An arginine, set on a strand near a tyrosine, marks one end of the site studied here on a DUF2845 domain-containing protein from Lysobacter. The site consists mostly of strands, with charged side chains interspersed among nonpolar ones, and the binder is a nanobody. Every structure and binding effect described here is computed, and none has been measured.

The target sequence, which may be one domain of the protein, is: MFAFTLLAASSAQAAESYAFGNRVLTVGDTAGKLVELAGSPVHKEPVENKFGAHEAERWEFRRDDKTLLVTIRDGKVYQIDEVY

The starting nanobody is: EVQLLESGGGEVQPGGSLRLSCAASGFTFSLYLMSWYRQAPGKQREWVSTIITSGWTNYAESVKGRFTISRDNAKNTLYLQMSSLRAEDTAVYYCATKVQDFDGERLEAEEYWGQGTLVTVKP

Computed backbone of the complex, before any changes:
Amino acid sequence: MFAFTLLAASSAQAAESYAFGNRVLTVGDTAGKLVELAGSPVHKEPVENKFGAHEAERWEFRRDDKTLLVTIRDGKVYQIDEVY
Amino acid sequence: EVQLLESGGGEVQPGGSLRLSCAASGFTFSLYLMSWYRQAPGKQREWVSTIITSGWTNYAESVKGRFTISRDNAKNTLYLQMSSLRAEDTAVYYCATKVQDFDGERLEAEEYWGQGTLVTVKP
Repeated sequence: MFAFTLLAASSAQAAESYAFGNRVLTVGDTAGKLVELAGSPVHKEPVENKFGAHEAERWEFRRDDKTLLVTIRDGKVYQIDEVY
Repeated sequence: EVQLLESGGGEVQPGGSLRLSCAASGFTFSLYLMSWYRQAPGKQREWVSTIITSGWTNYAESVKGRFTISRDNAKNTLYLQMSSLRAEDTAVYYCATKVQDFDGERLEAEEYWGQGTLVTVKP
């Protein structure tokens, strides 16, 4: 991990998929599948568009040594990020 | 326009304390994680601490137990309380965030950095 890049290096973990044991969450999967795999999120916050309107939600899931942030738009996984 | 402005730096003796502040504007502060970074002379910028929107925090091993990150969403301000300061903590300290919003179908992200505040721990 480069020193400048925790925020930018979220791309190291901004992935098309994330494994929950032997099962995989993939961008495009439903929010229902995410809840089945990960349980309920511990926190949700809006994601705005450039005009300030709420376009999506960012769902927070606690993992052992990190936080998983999943952007949900139109009921589907749009983006998966890990924050250490 | 997004702006981050650090303050609170200065000179301090070893073992001393300082509190840094980062005043934020131009975005909805409460929706985004905030981080502190530092850069010592001649070295690469390194991560110090992050606070996410739910209030969870993490720290670089070199500062754990000595530094505390916090935020006040009502004042749009991020803080770093530094204690038990050492010579190796001498650096310019920066606050940073990554603001994400949708432009049509695409989630765009932009990193913002403050100008930094100098902390000098005397030898």

Numbering runs sequentially along each chain and follows no antibody scheme. In the starting model, the nanobody's third binding loop, CDR3, meets that arginine and tyrosine, Arg73 and Tyr78, along with the target stretch from Val47 to Lys50. CDR1 lies against target Pro46, Glu48, Arg58 and Val83, while CDR2 covers the area around His43, Glu60 and Arg62. Each trial makes one swap in the current lead, the best design so far, and is judged against it.

The first trial changes phenylalanine 102 to glutamate, and the predicted effect is strongly negative. In CDR3, Phe102 nestles among target Val47, Asn49, Glu55, Ala56, Arg73 and Tyr78, while its backbone hydrogen-bonds to the backbone of Glu48 and Lys50. The variant has no reliably modelled position on the target. Probably a charged group cannot replace the ring's packing, especially beside the acidic Glu55.

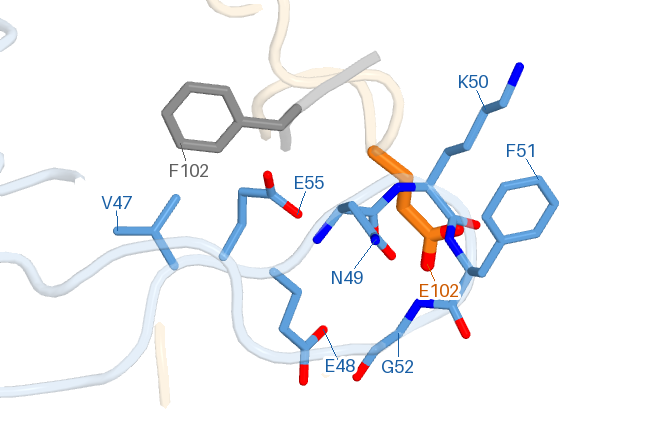
Phenylalanine 102 (gray) to glutamate (orange), overlaid on the earlier pose, with target residues including Val47, Asn49 and Glu55 in blue. Dashes in these pictures mark polar contacts in a single prediction; the text goes by what most predictions agree on, which may be fewer bonds.

Changing aspartate 103 to tyrosine is predicted to weaken binding greatly. This CDR3 aspartate rests against target Lys50, and with tyrosine the model finds no dependable arrangement of the complex. A small acid plausibly suits the positive lysine better than a large neutral ring does.

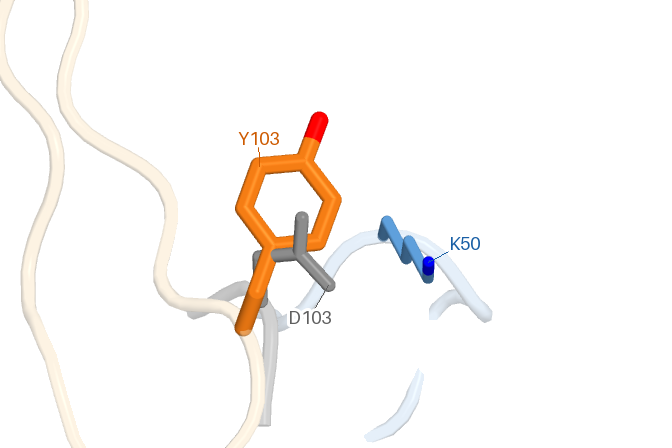
Aspartate 103 to tyrosine, beside target Lys50.

With leucine 33 to isoleucine, the nanobody is far less likely to bind, by the model. Leu33 of CDR1 makes a nonpolar contact with target Val83, and the variant cannot be placed with confidence. Since the side chains are isomers, shape is the likely cause: isoleucine branches closer to the backbone and may fit this space poorly.

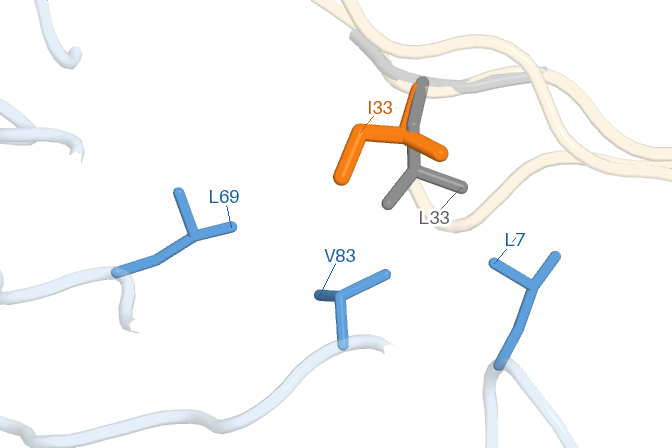
Leucine 33 to isoleucine, overlaid on the earlier pose, with target Leu7, Leu69 and Val83.

The swap of glutamine 100 to leucine is expected to hurt badly. Gln100, in CDR3, hydrogen-bonds to target Arg58, and after the swap the docking becomes uncertain. Leucine's side chain cannot accept a hydrogen bond, so it may leave the arginine's charged tip facing hydrocarbon.

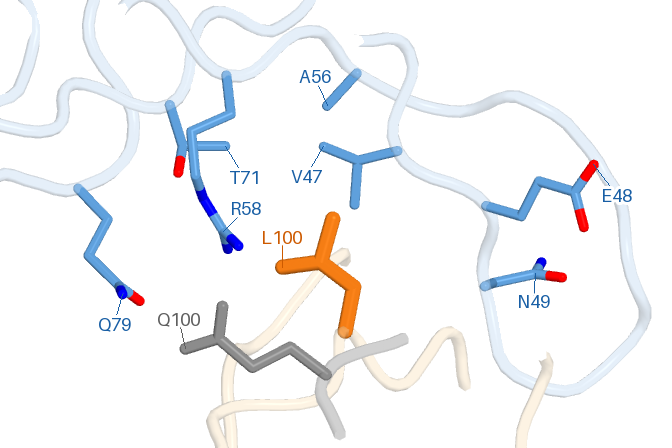
Glutamine 100 to leucine, with target residues including Val47, Arg58 and Thr71.

Tyrosine 32 to tryptophan, in CDR1, is expected to reduce affinity sharply. The tyrosine only grazes target Arg58, yet no trustworthy complex emerges with tryptophan. So light a contact does not explain the loss, although the larger ring might disturb the nanobody's own loops.

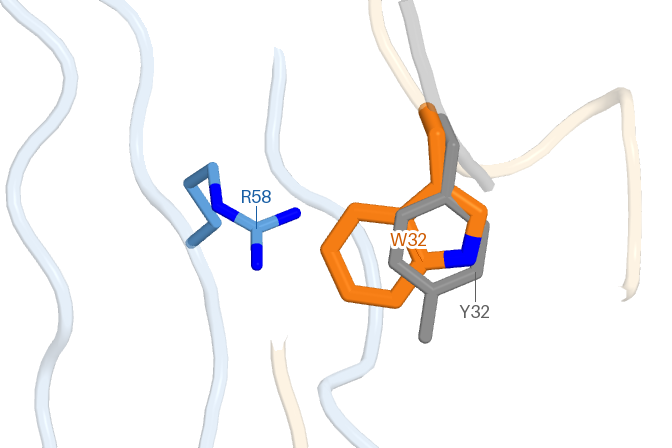
Tyrosine 32 to tryptophan, beside target Arg58.

For threonine 28 to asparagine, the predicted effect is negative and large. Thr28 of CDR1 makes only glancing contact with target Glu48, and the variant's placement is unresolved. Here too, the contacts offer no clear reason.

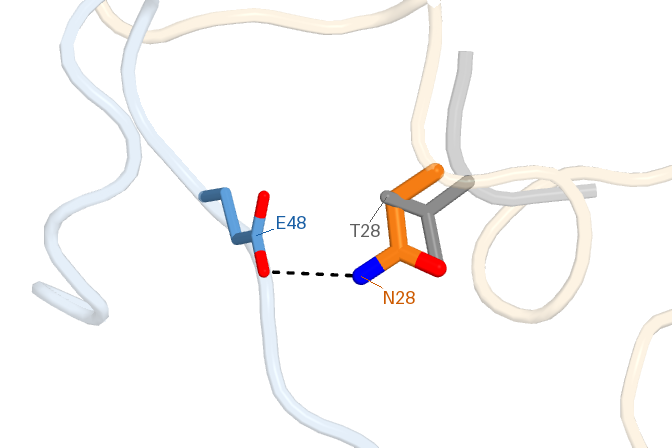
Threonine 28 to asparagine, near target Glu48.

Changing serine 35 to alanine leaves predicted binding about the same. Neither residue keeps a steady contact with the target from this CDR1 position, which suggests that the hydroxyl matters little to the interface. The current lead keeps its serine.

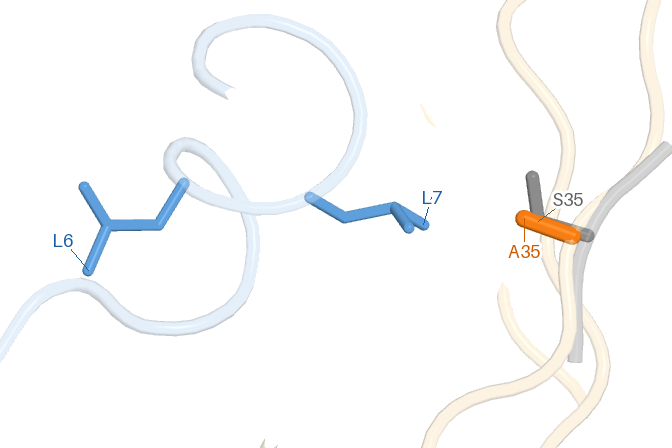
Serine 35 to alanine, with target Leu6 and Leu7.

Serine 54 to alanine is predicted to weaken binding severely. In CDR2, Ser54 sits against target His43 and hydrogen-bonds to Glu60, whereas the alanine variant yields no convincing complex. The same loss of a hydroxyl that is harmless at position 35 probably matters here because it deprives a target carboxylate of a partner.

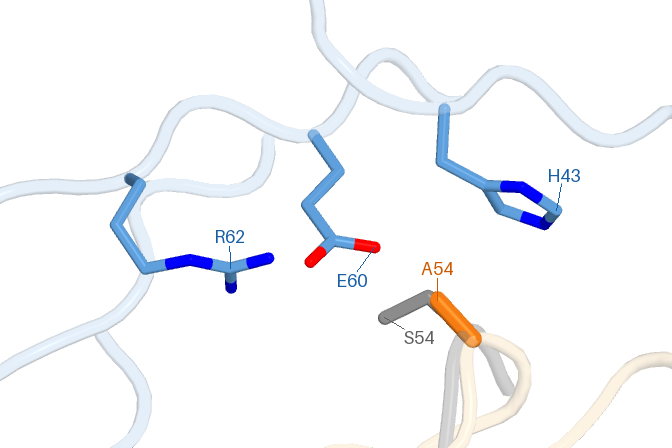
Serine 54 to alanine, overlaid on the earlier pose, with target His43, Glu60 and Arg62.

Turning glutamate 105 to arginine makes the design much less likely to bind, by the model. Glu105 of CDR3 forms a salt bridge with target Arg73, and its backbone hydrogen-bonds to Arg73 and Tyr78. With arginine, no binding mode is well defined. A long, positive side chain would face the target's own arginine, so repulsion is a reasonable inference.

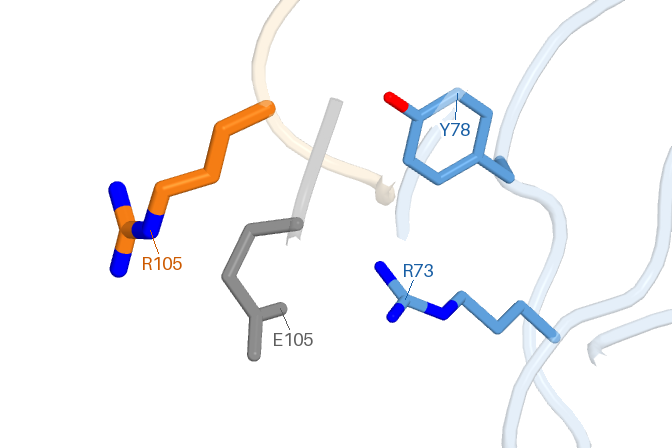
Glutamate 105 to arginine, overlaid on the earlier pose, with target Arg73 and Tyr78.

The swap of isoleucine 52 to leucine is expected to help. Both side chains lie against target Thr67, but with leucine the neighbouring CDR2 residue Thr53 gains a hydrogen bond to target His43. Moving the branch point away from the backbone may let the loop settle more closely onto the strands. The Leu52 variant replaces the starting design as the current lead.

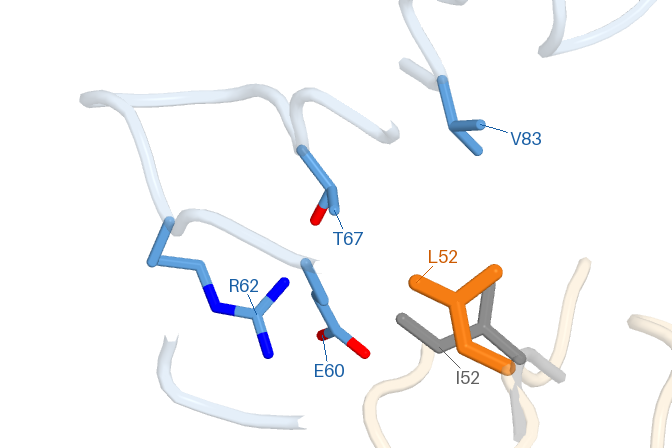
Isoleucine 52 to leucine, with target Glu60, Arg62, Thr67 and Val83.

Glycine 104 to leucine has a strongly negative predicted effect. The backbone of this CDR3 glycine hydrogen-bonds to target Arg73, whereas leucine merely brushes Glu55, Arg73 and Tyr78. Nearby in the nanobody, Phe102 loses its backbone bond to target Lys50, Asp103 loses contact with the same lysine, and Glu105 loses its salt bridge. New hydrogen bonds from binder Thr28 to target Glu48, and from the binder's Arg106 backbone to target Tyr78, do not compensate. The loop seems to need glycine's small size or flexibility.

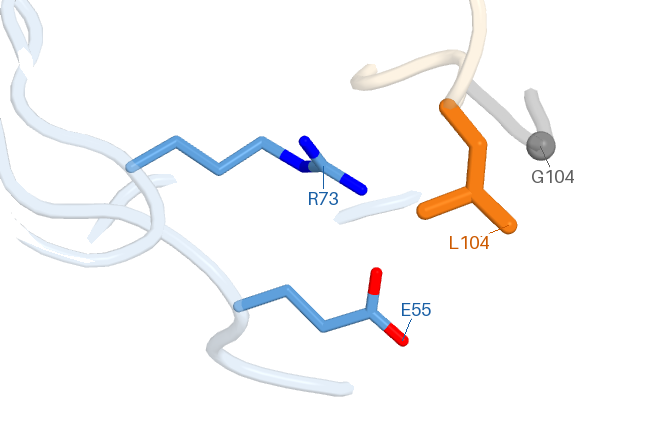
Glycine 104 to leucine, with target Glu55 and Arg73.

With tryptophan 56 to tyrosine, expected affinity is essentially unchanged. Either ring leans on target Arg62 from CDR2, so the smaller aromatic appears to do the same job. An added contact between binder Glu111 and target Phe4 brings no evident benefit, and Trp56 stays.

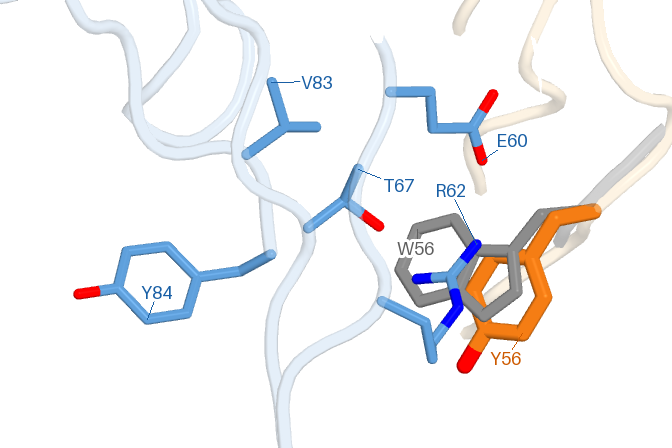
Tryptophan 56 to tyrosine, with target residues including Arg62, Thr67 and Tyr84.

Changing leucine 31 to tyrosine is predicted to strengthen binding. The tyrosine retains this CDR1 position's contacts with target Pro46 and Glu48 and its backbone hydrogen bond to Arg58, and it also reaches Glu45. Elsewhere, binder Tyr37 now touches target Leu6, and binder Leu52 touches target Glu60. A broad ring with a polar tip may cover a proline among acidic residues better than leucine can. Tyr31 joins Leu52 in the current lead.

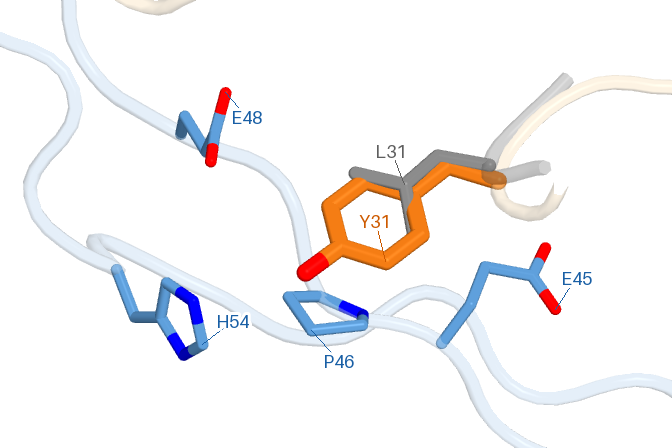
Leucine 31 to tyrosine, with target Glu45, Pro46, Glu48 and His54.

Glycine 104 to aspartate is expected to reduce affinity greatly. Where glycine offers its backbone to target Arg73, aspartate leaves the model without a credible docked structure, even though an acid might seem a good match for arginine. The failure of both a nonpolar and an acidic replacement points to a constraint on space or backbone shape.

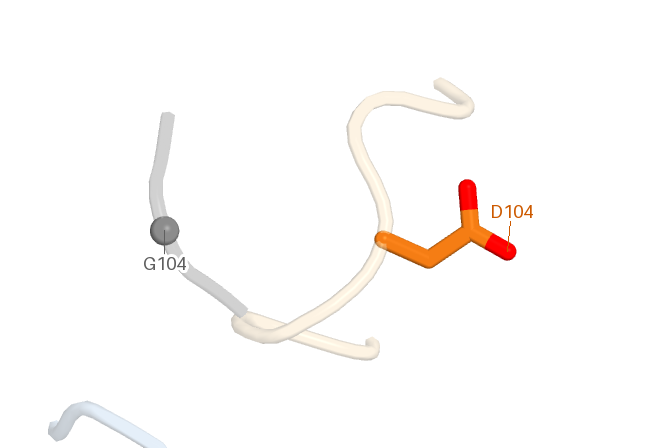
Glycine 104 to aspartate, overlaid on the earlier pose, with no target residue near enough to be drawn.

After the swap of aspartate 101 to tyrosine, the nanobody is more likely to bind, by the model. In the current lead this CDR3 aspartate contacts target Asn49, while the tyrosine lies against Lys50. An aromatic ring can pack along a lysine's hydrocarbon stem and interact favourably with its charge, which may account for the gain. Tyr101 is carried forward.

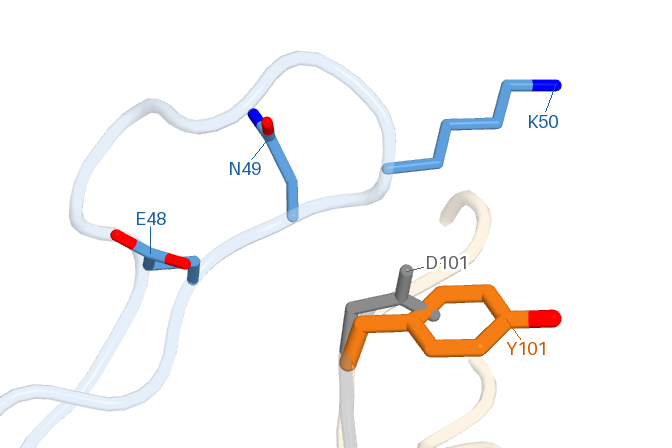
Aspartate 101 to tyrosine, with target Glu48, Asn49 and Lys50.

For glutamate 105 to serine, the predicted effect is roughly neutral. Serine gives up the salt bridge to target Arg73 but preserves the backbone hydrogen bond to Tyr78. The bridge therefore appears dispensable, and the earlier result with arginine more likely reflects added positive charge or bulk than loss of the acid. The current lead retains Glu105.

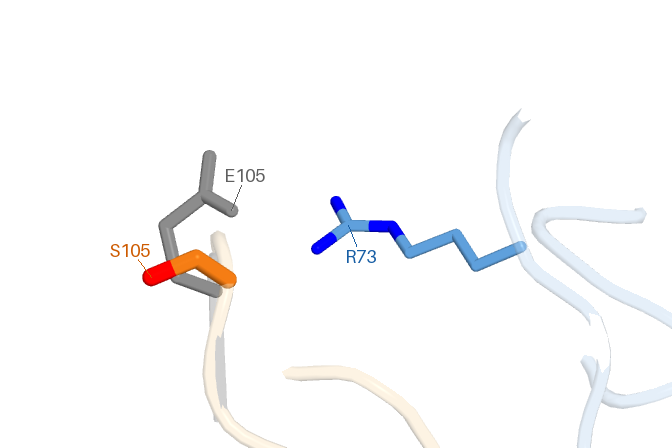
Glutamate 105 to serine, beside target Arg73.

Phenylalanine 102 to glutamate, now made in the current lead, is again expected to hurt severely. Of the ring's packing partners, glutamate keeps only target Val47, and its backbone still bonds to Glu48 but no longer to Lys50. It forms a salt bridge with target Arg73, at the price of sitting near the like charge of Glu55. The nanobody shifts, and its Asp103 and Glu105 lose their salt bridges, despite new contacts made by its Thr28, Tyr31 and Tyr101. A new charge pair seems a poor substitute for a well-filled pocket, and Phe102 stays.

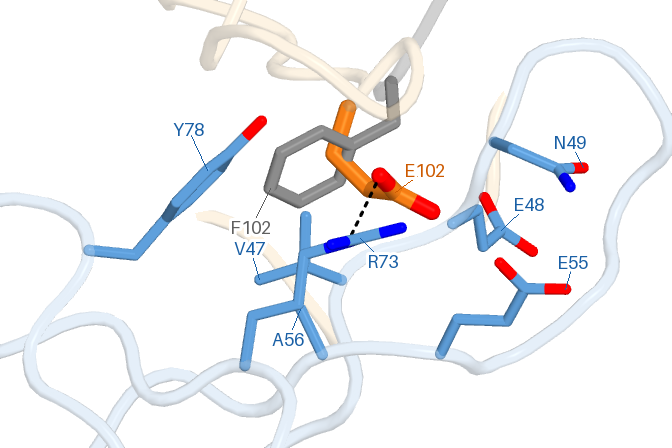
Phenylalanine 102 to glutamate, with target residues including Val47, Glu55, Arg73 and Tyr78.

The best design overall combines isoleucine 52 to leucine, leucine 31 to tyrosine and aspartate 101 to tyrosine. Its interface is modelled with confidence, and it is predicted to be far more likely to bind than the starting nanobody.

Its sequence is: EVQLLESGGGEVQPGGSLRLSCAASGFTFSYYLMSWYRQAPGKQREWVSTILTSGWTNYAESVKGRFTISRDNAKNTLYLQMSSLRAEDTAVYYCATKVQYFDGERLEAEEYWGQGTLVTVKP

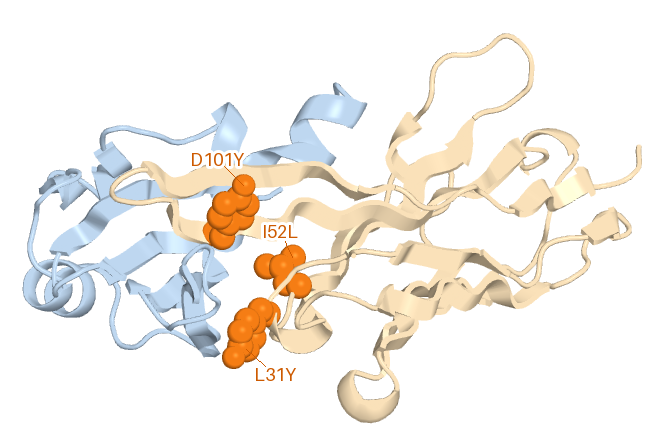
The whole final complex, with the target in pale blue, the binder in pale orange and the side chains that differ from the start as orange spheres.

Against this target, the predictions favor a CDR3 built around Phe102, whose ring fills the pocket lined by target Val47, Ala56, Arg73 and Tyr78 while its backbone pairs with Glu48 and Lys50. Around it they favor glutamine at 100 to hydrogen-bond with target Arg58, tyrosine at 101 and aspartate at 103 against target Lys50, and glycine at 104. Position 105 accepts either glutamate or serine. In the other loops, they favor tyrosine at 31 over target Pro46, leucine rather than isoleucine at both 33 and 52, a serine hydroxyl at 54 for target Glu60, and tryptophan or tyrosine at 56 against target Arg62.

The predictions disfavor an acid at binder position 102, a bulky ring at 103, a side chain at 104, a positive charge at 105, and removal of the hydrogen-bonding groups at 54 and 100. They also disfavor asparagine at 28 and tryptophan at 32, a caution that light contact with the target does not make a position safe to change.